Interviewer: The target is a formylglycine-generating enzyme family protein from Candidatus Methylospira mobilis.

Target sequence: MVHLPSRISIGKYEVTQGQWRAIAGNNPSQFTGCDNCPVEQVSWDEVQEYIKRLNQSTGKHYRLPTEKEWNMACQSGSRHKYCGSDNIDAVAWHEGNSGGRTHQVGGKQANAFGVYDMSGNVAEWTTGCCNKDCSCRTFLGGAWDSQEPNVRGDAKAGFGAMAKLLAVGFRLIRDN

Starting minibinder: DPEEGREFLESVLEYVEDYAKYNRKSPNFKKKLESLKREAKKEFKSKGYEEYIEEVDEVFDKLL

A model of the two together, with the target as the first chain:
């Protein structure tokens, strides 16, 4: 976990398949055989249940980031095109370099806050909504199958909160 | 209620059309679109928005 302003911490990495399995008891991901790869094919709703169980097990206050919190961590005090660099290949697993799959977390360069993979690998669910009743939720940062402009630090998309998307996972915030 | 279903449809299709705009030549394109189609249809059924499933099918079939 990396400390941010406002007494919160953000996950250094996307939640991994091993971390997911330890709480949820399954592995929904398409790219199996890699416990240190990000979990994917998890819906926004399933992530909420995972977080509920994680908080019960640890006594901590984990949650998804807001879009604002995610963007602040991505920017890490600078205005790079990608989270942590203007060089996409330094910081991101994307359509052009991923070889058609997710990769182990932390394999690229960290940003100035020490946070990895905010551009590419898997896009990351937030608490943000893309419609009035919040049945559509946002995810940020692009993924292993993203091209320009969809891998930039400001890349934003959304889909139904119940959908299990091939290239969407998450990272955690912890309230301290 | 009718406004909520239309808004949900438009929000979901926005991502699909954006992905298609930038990734049509990707070797992963067809697999990704088929996965999105399955997930969208399941969600429309679960929400009781089955009236939109034909429109969902039409959008995906046009892109595939």
């Amino acid at each position: 976990m990396v400390h941010l302003p406002s007494r919160i911490s953000i996950g250094k990495y996307e939640v991994t398949q091993g971390q997911w399995r330890a709480i949820a008891g399954n592995n929904p991901s398409q790219f199996t055989g890699c416990d240190n790869c990000p979990v994917e094919q998890v819906s926004w709703d399933e992530v909420q249940e995972y977080i509920k169980r994680l908080n019960q097990s640890t006594g901590k206050h984990y949650r998804l980031p807001t879009e604002k919190e995610w963007n602040m961590a991505c920017q890490s005090g600078s205005r790079h095109k990608y989270c942590g660099s203007d060089n996409i290949d330094a910081v991101a697993w994307h359509e052009g370099n991923s070889g058609g799959r997710t990769h182990q977390v932390g394999g690229k360069q960290a940003n100035a806050f020490g946070v990895y993979d905010m551009s590419g690998n898997v896009a990351e669910w937030t608490t943000g909504c893309c419609n009035k009743d919040c049945s559509c939720r946002t995810f940020l940062g692009g993924a292993w199958d993203s091209q320009e402009p969809n891998v930039r630090g400001d890349a934003k998309a959304g889909f139904g909160a119940m959908a299990k998307l091939l290239a969407v996972g998450f990272r955690l915030i912890r309230d301290n | 209620d009718p406004e909520e279903g239309r808004e949900f449809l438009e929000s979901v299709l926005e991502y699909v059309e954006d992905y298609a705009k930038y990734n049509r030549k990707s070797p992963n394109f067809k697999k990704k679109l088929e996965s999105l189609k399955r997930e969208a249809k399941k969600e429309f059924k679960s929400k009781g928005y089955e009236e939109y499933i034909e429109e969902v099918d039409e959008v995906f079939d046009k892109l595939l």

Designer: All structures and effects on binding here are a model's presumably reasonable guesses, not measurements.

Interviewer: The first step changes the binder's Y to Q at position 22 and E to M at 39. Is the variant stronger or weaker?

Designer: Far weaker, by prediction. Y22 rests on target P149, while E39 lies against target A163 and K164 and hydrogen-bonds to the latter's backbone. Methionine's side chain cannot replace that bond, but the variant has no reliable placement, and either substitution could be responsible.

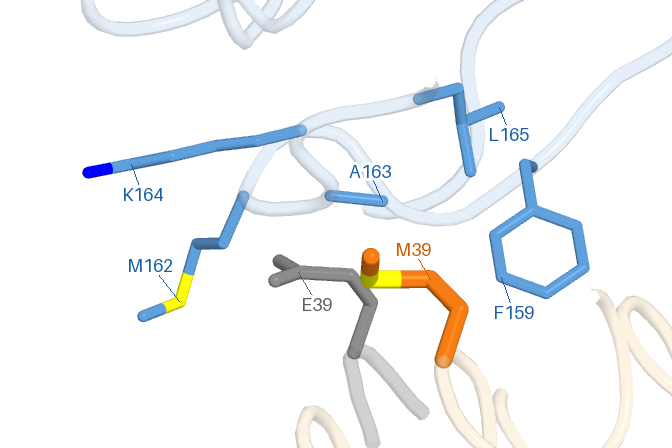
E to M at 39 near A163 and K164, with the old side chain gray, the new one orange and target residues blue. These views use one predicted model apiece and draw its polar contacts as dashes; only those that persist from model to model count as bonds in the text.

Interviewer: Is binding lower or higher after E to G at 3, F to I at 8 and E to T at 39?

Designer: Predicted binding is much lower, with no dependable pose. F8 covers target S135 and G160, which isoleucine may reach less well. Glycine and threonine could also destabilize the helices.

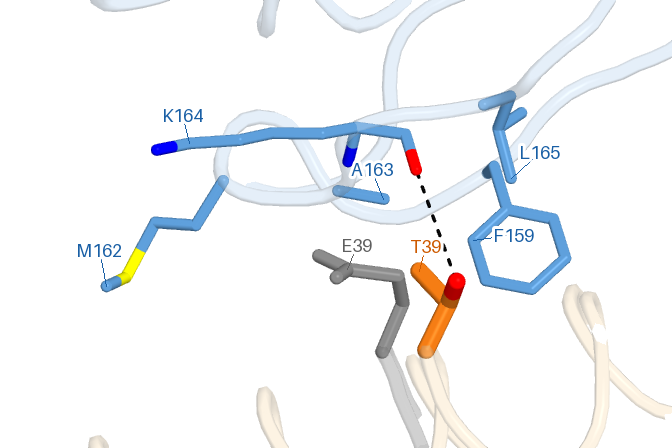
E to T at 39, beside target A163 and K164.

Interviewer: Would it bind better or worse after E to R at 4 and E to D at 7?

Designer: Better, in the model, so this becomes the parent for further steps. E4 sits near the similarly charged target D133, whereas R4 forms a salt bridge with it. D7 keeps contact with target K132 and adds hydrogen bonds to its backbone and to target N131, though it approaches D133 itself. Either substitution could drive the gain, which comes despite lost hydrogen bonds from binder S11 and D18.

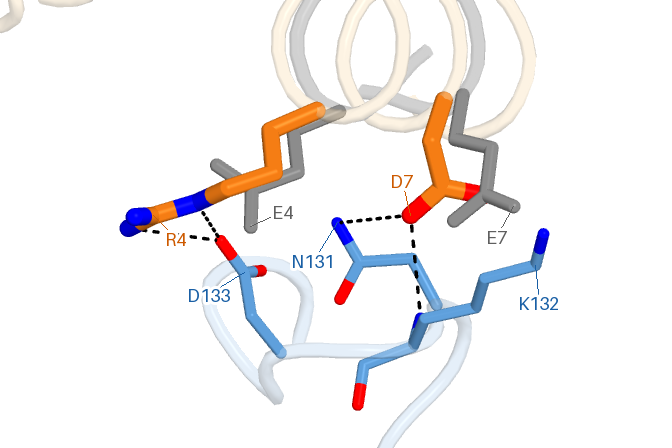
E to R at 4 and E to D at 7, with target N131, K132 and D133.

Interviewer: Does V to K at 16, with D to N at 18, hurt or help?

Designer: It hurts predicted binding badly and leaves the pose uncertain. D18 only grazes target N150, but V16 lies on target F159, so a charge against that hydrophobic ring is the likelier problem.

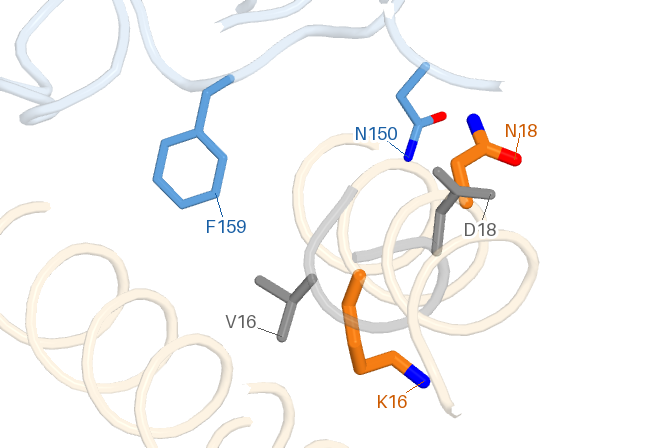
V to K at 16 and D to N at 18, with target N150 and F159.

Interviewer: Take S to Q at 11, S to L at 26 and S to V at 46. Stronger or weaker than the parent?

Designer: Much weaker, as modelled. These serines meet target C136, E95 and M162, respectively. Glutamine may crowd C136, and leucine cannot keep the loop's hydrogen bond to E95, but no trustworthy pose confirms either idea.

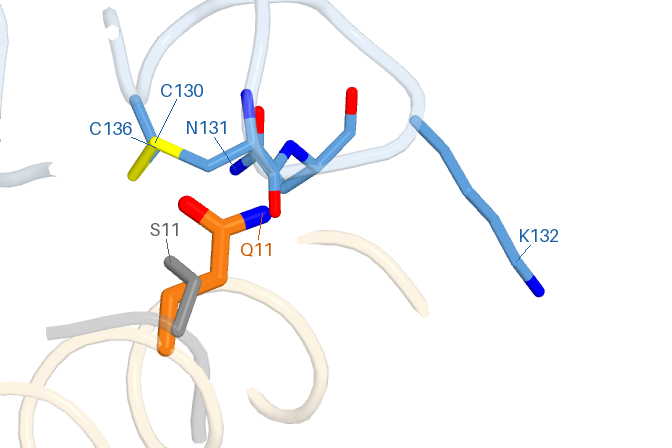
S to Q at 11, overlaid on the parent's pose near target C130 and C136.

Interviewer: Is binding lower or higher after V to Q at 12, K to S at 32 and E to P at 43?

Designer: Lower, the model suggests. S32 loses the salt bridge to target D145. P43 loses hydrogen bonds to the backbone of target A161 and M162, and may distort the second helix. Q12 stays on target F159 and bonds to the neighboring G160 backbone, apparently without compensating.

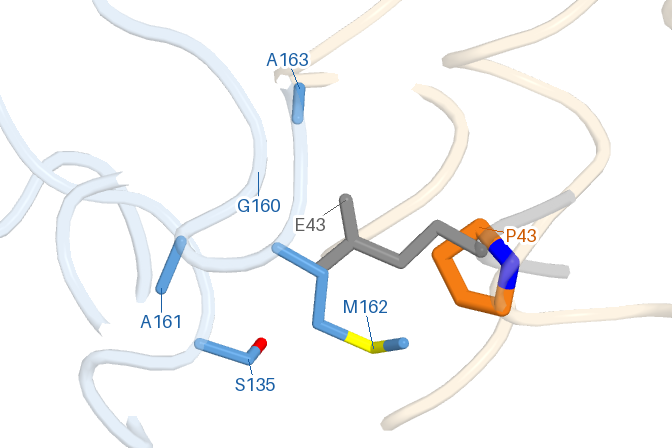
E to P at 43, beside target G160, A161 and M162.

Interviewer: Better or worse after D to E at 18, K to V at 32 and E to Q at 39?

Designer: Neither; predicted binding is similar, and the parent stays. Position 18 still only brushes target N150, and Q39 preserves glutamate's contacts, suggesting the charge is dispensable. V32 gives up the salt bridge to target D145, but binder Y19 gains a hydrogen bond there, perhaps offsetting it.

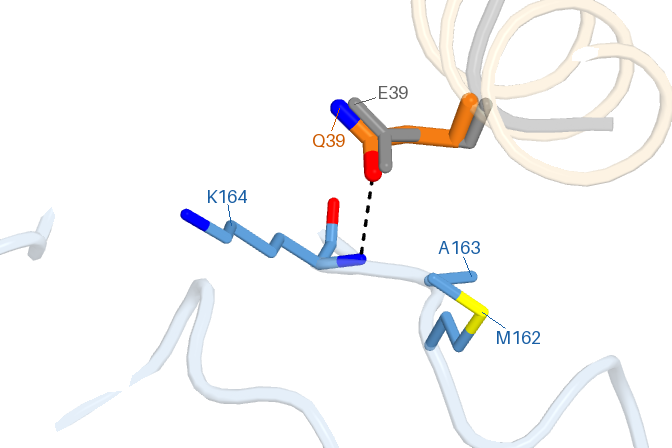
E to Q at 39, with target M162, A163 and K164.

Interviewer: Do V to A at 12, D to W at 18 and E to Q at 39 hurt or help?

Designer: They hurt greatly in the prediction, which finds no convincing complex. Since Q39 is tolerated in the previous step, I suspect alanine covers target F159 poorly, or tryptophan is too bulky near target N150.

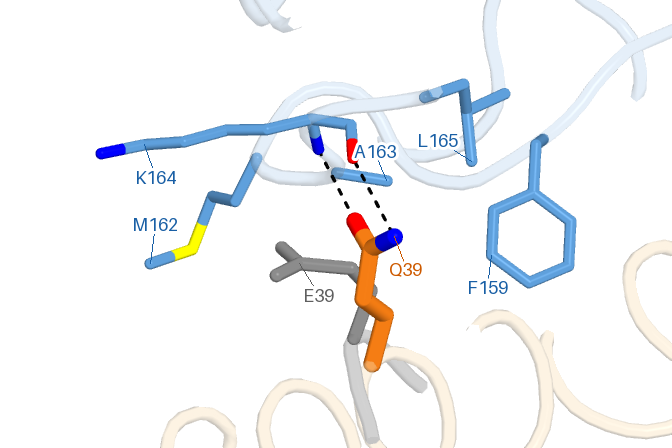
E to Q at 39, near target F159, A163 and K164.

Interviewer: Stronger or weaker with S to D at 11 and K to Y at 32?

Designer: Far weaker, as computed. Aspartate would put a charge against target C136, and tyrosine cannot form the salt bridge to target D145. With the placement unresolved, both explanations are tentative.

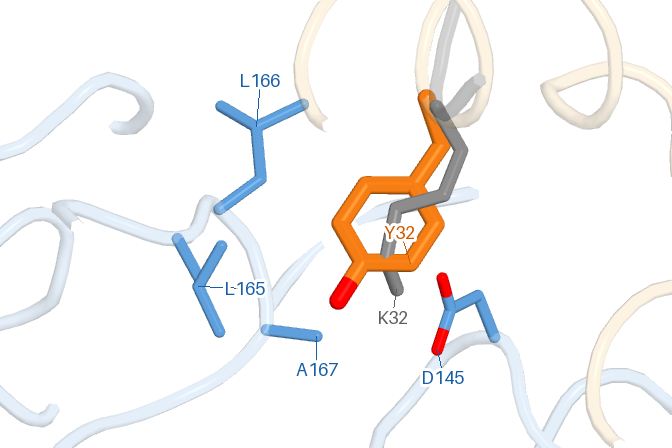
K to Y at 32, near target D145 and L166.

Interviewer: Is binding lower or higher after S to L at 11 and A to Y at 40?

Designer: It is expected to be much lower, and no clear pose emerges. S11 fits against target C136 and A40 against target F159, so these larger side chains may lack room.

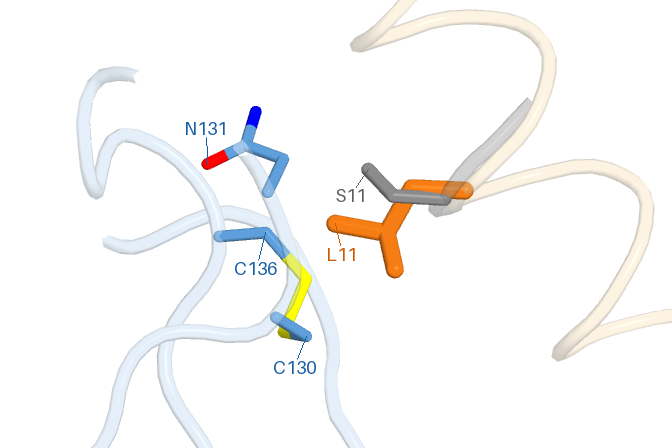
S to L at 11, overlaid on the parent's pose by target C130, N131 and C136.

Interviewer: Better or worse if S to L at 11 comes with E to Y at 39?

Designer: Far worse again, by prediction, with no settled pose. Leucine is the shared suspect, but tyrosine could also disrupt the backbone bond to target K164.

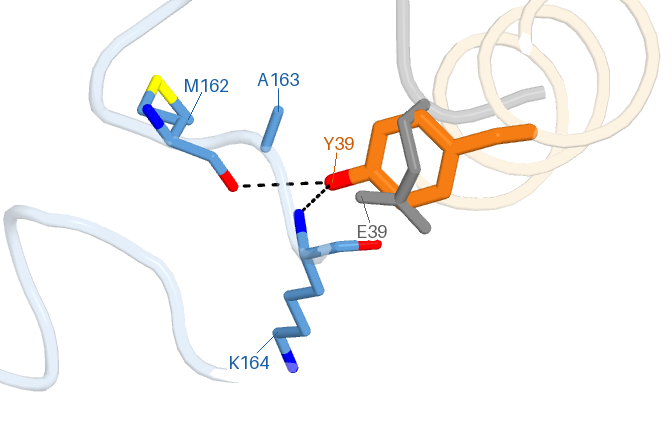
E to Y at 39, beside target A163 and K164.

Interviewer: Does Y to F at 22, with K to Q at 47, hurt or help?

Designer: It hurts modelled binding. F22 still rests on target P149, and position 47 remains peripheral, so the local contacts don't explain it. Farther away, binder D7 loses its hydrogen bond to target N131 and its packing against target K132.

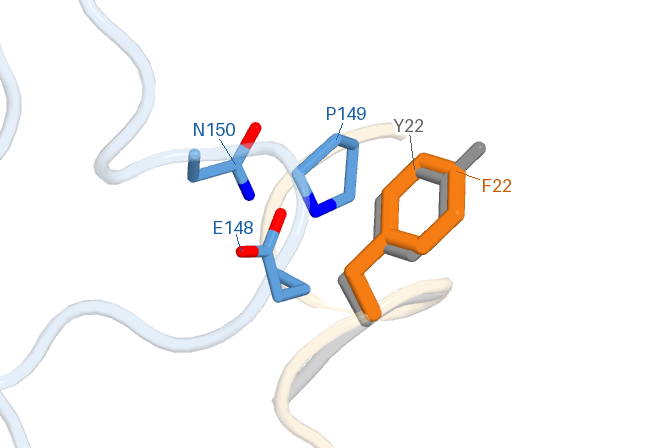
Y to F at 22, with target E148, P149 and N150.

Interviewer: Stronger or weaker with V to Y at 16, N to S at 23 and K to L at 31?

Designer: Much weaker in the model. Y16 still meets target F159, position 23 stays marginal, and L31 loses lysine's contact with target L166. Binder Y15 leaves target F139 and binder S11 leaves target C136, so the larger ring may be displacing the first helix.

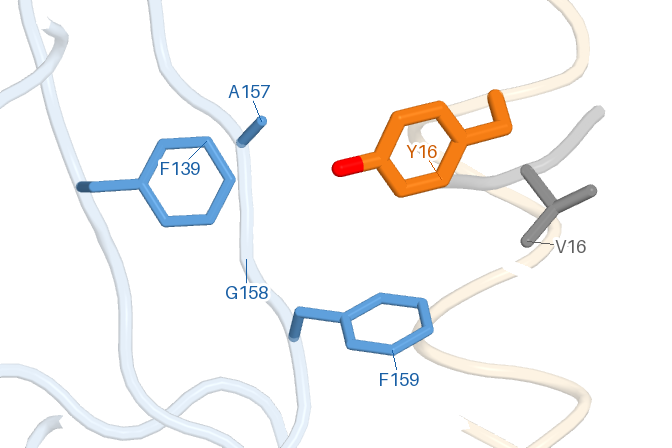
V to Y at 16, near target F139, A157 and F159.

Interviewer: Is binding lower or higher after E to D at 39 and K to N at 47?

Designer: Far lower, as predicted, without a reliable pose. K47 hardly reaches the target, so I suspect aspartate, which keeps the charge but may be too short to bond to the backbone of target K164.

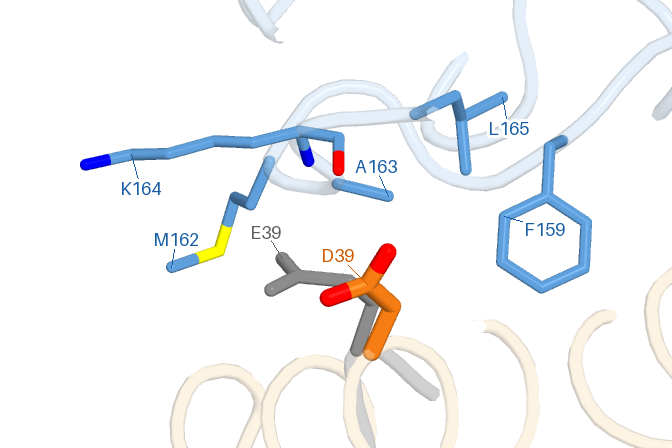
E to D at 39, overlaid on the parent's pose near target A163 and K164.

Interviewer: Better or worse after V to W at 12 and K to T at 47?

Designer: Much worse, according to the model, which cannot place it securely. V12 sits directly against target F159, where tryptophan plausibly overfills the space, although T47 may contribute.

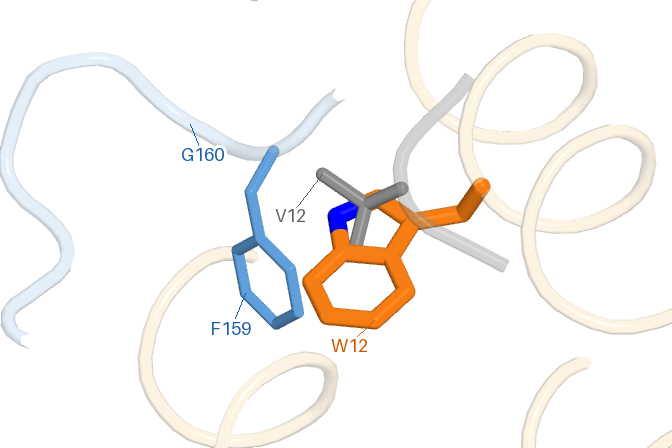
V to W at 12, beside target F159 and G160.

Interviewer: Do F to W at 8 and E to D at 39 hurt or help?

Designer: They hurt computed binding severely, leaving the pose in doubt. Tryptophan may fit poorly against target S135 and G160, and the shortened side chain at 39 is again suspect.

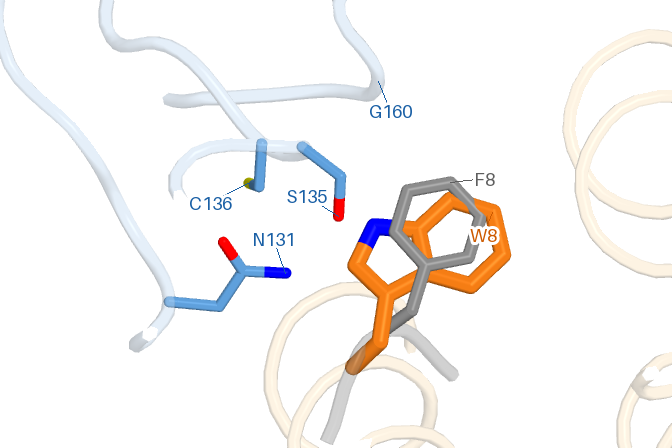
F to W at 8, near target S135 and G160.

Interviewer: Stronger or weaker with N to A at 28, K to V at 32 and E to Q at 39?

Designer: Stronger, by prediction, and this becomes the parent. A28 stays on target W144, and Q39 keeps the backbone bond to target K164. The salt bridge from 32 goes, but binder D18, Y19 and the Y22 backbone gain hydrogen bonds to target N150, D145 and Q147, respectively. Alanine may suit both the helix and the aromatic surface. However, the earlier variant with V32 and Q39 that tied also carried E18, so alanine's effect isn't isolated.

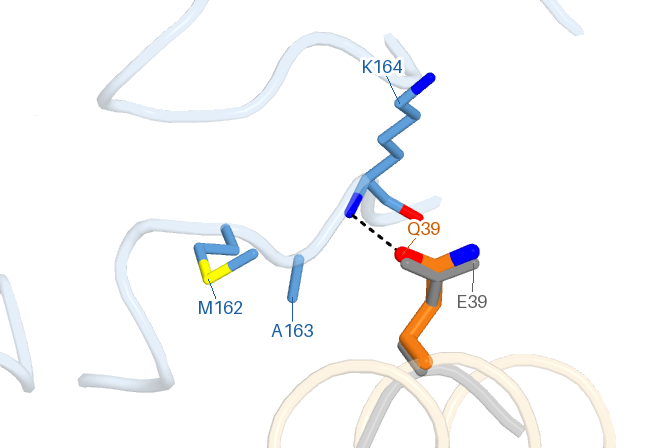
E to Q at 39, beside target M162, A163 and K164.

Interviewer: Is binding lower or higher after S to A at 11, V to T at 12 and Y to D at 22?

Designer: Lower than the new parent, as modelled. A11 and T12 keep their target partners, but D22 trades target P149 and Q147 for target N150, possibly displacing binder D18, whose bond there disappears. Binder N23 and S26 also lose hydrogen bonds to the target.

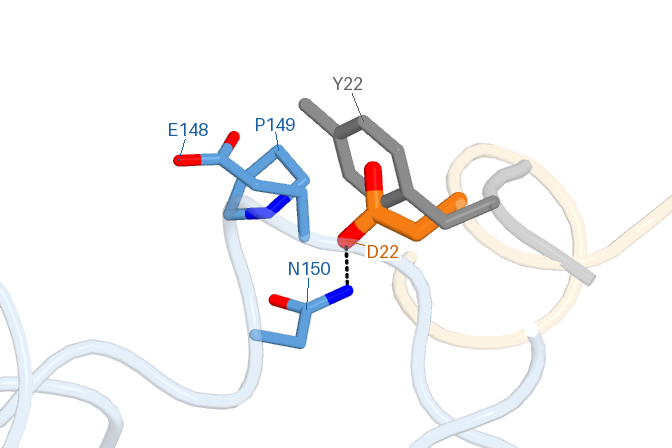
Y to D at 22, with target P149 and N150.

Interviewer: Which design comes out best overall?

Designer: The predictions favor the one carrying R4, D7, A28, V32 and Q39, whose interface is modelled with confidence.

Final sequence: DPERGRDFLESVLEYVEDYAKYNRKSPAFKKVLESLKRQAKKEFKSKGYEEYIEEVDEVFDKLL

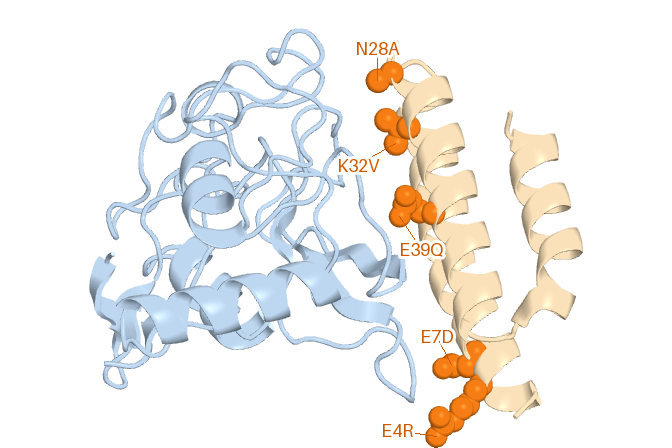
The final complex, with the target pale blue, the binder pale orange and side chains that differ from the start as orange spheres.

Interviewer: What does this target want from a binder?

Designer: Substitutions come in groups, so individual preferences are inferred. The predictions favor a snug hydrophobic patch around target F159, made of binder V12, Y15, V16, L36 and A40, with F8 nearby. They also favor a small residue at 11, tyrosine at 22 on target P149, and alanine at 28 on target W144.

Among polar contacts, they favor glutamine or glutamate at 39 and glutamate at 43, long enough to reach the backbone of the target's A161 to K164 loop. R4 with D7 suits the target's N131 to D133 loop, and the salt bridge from 32 appears dispensable when binder Y19 bonds to target D145.

They argue against bulk or charge at 11 and 16, large rings at 12 and 40, shorter side chains at 39, and proline at 43.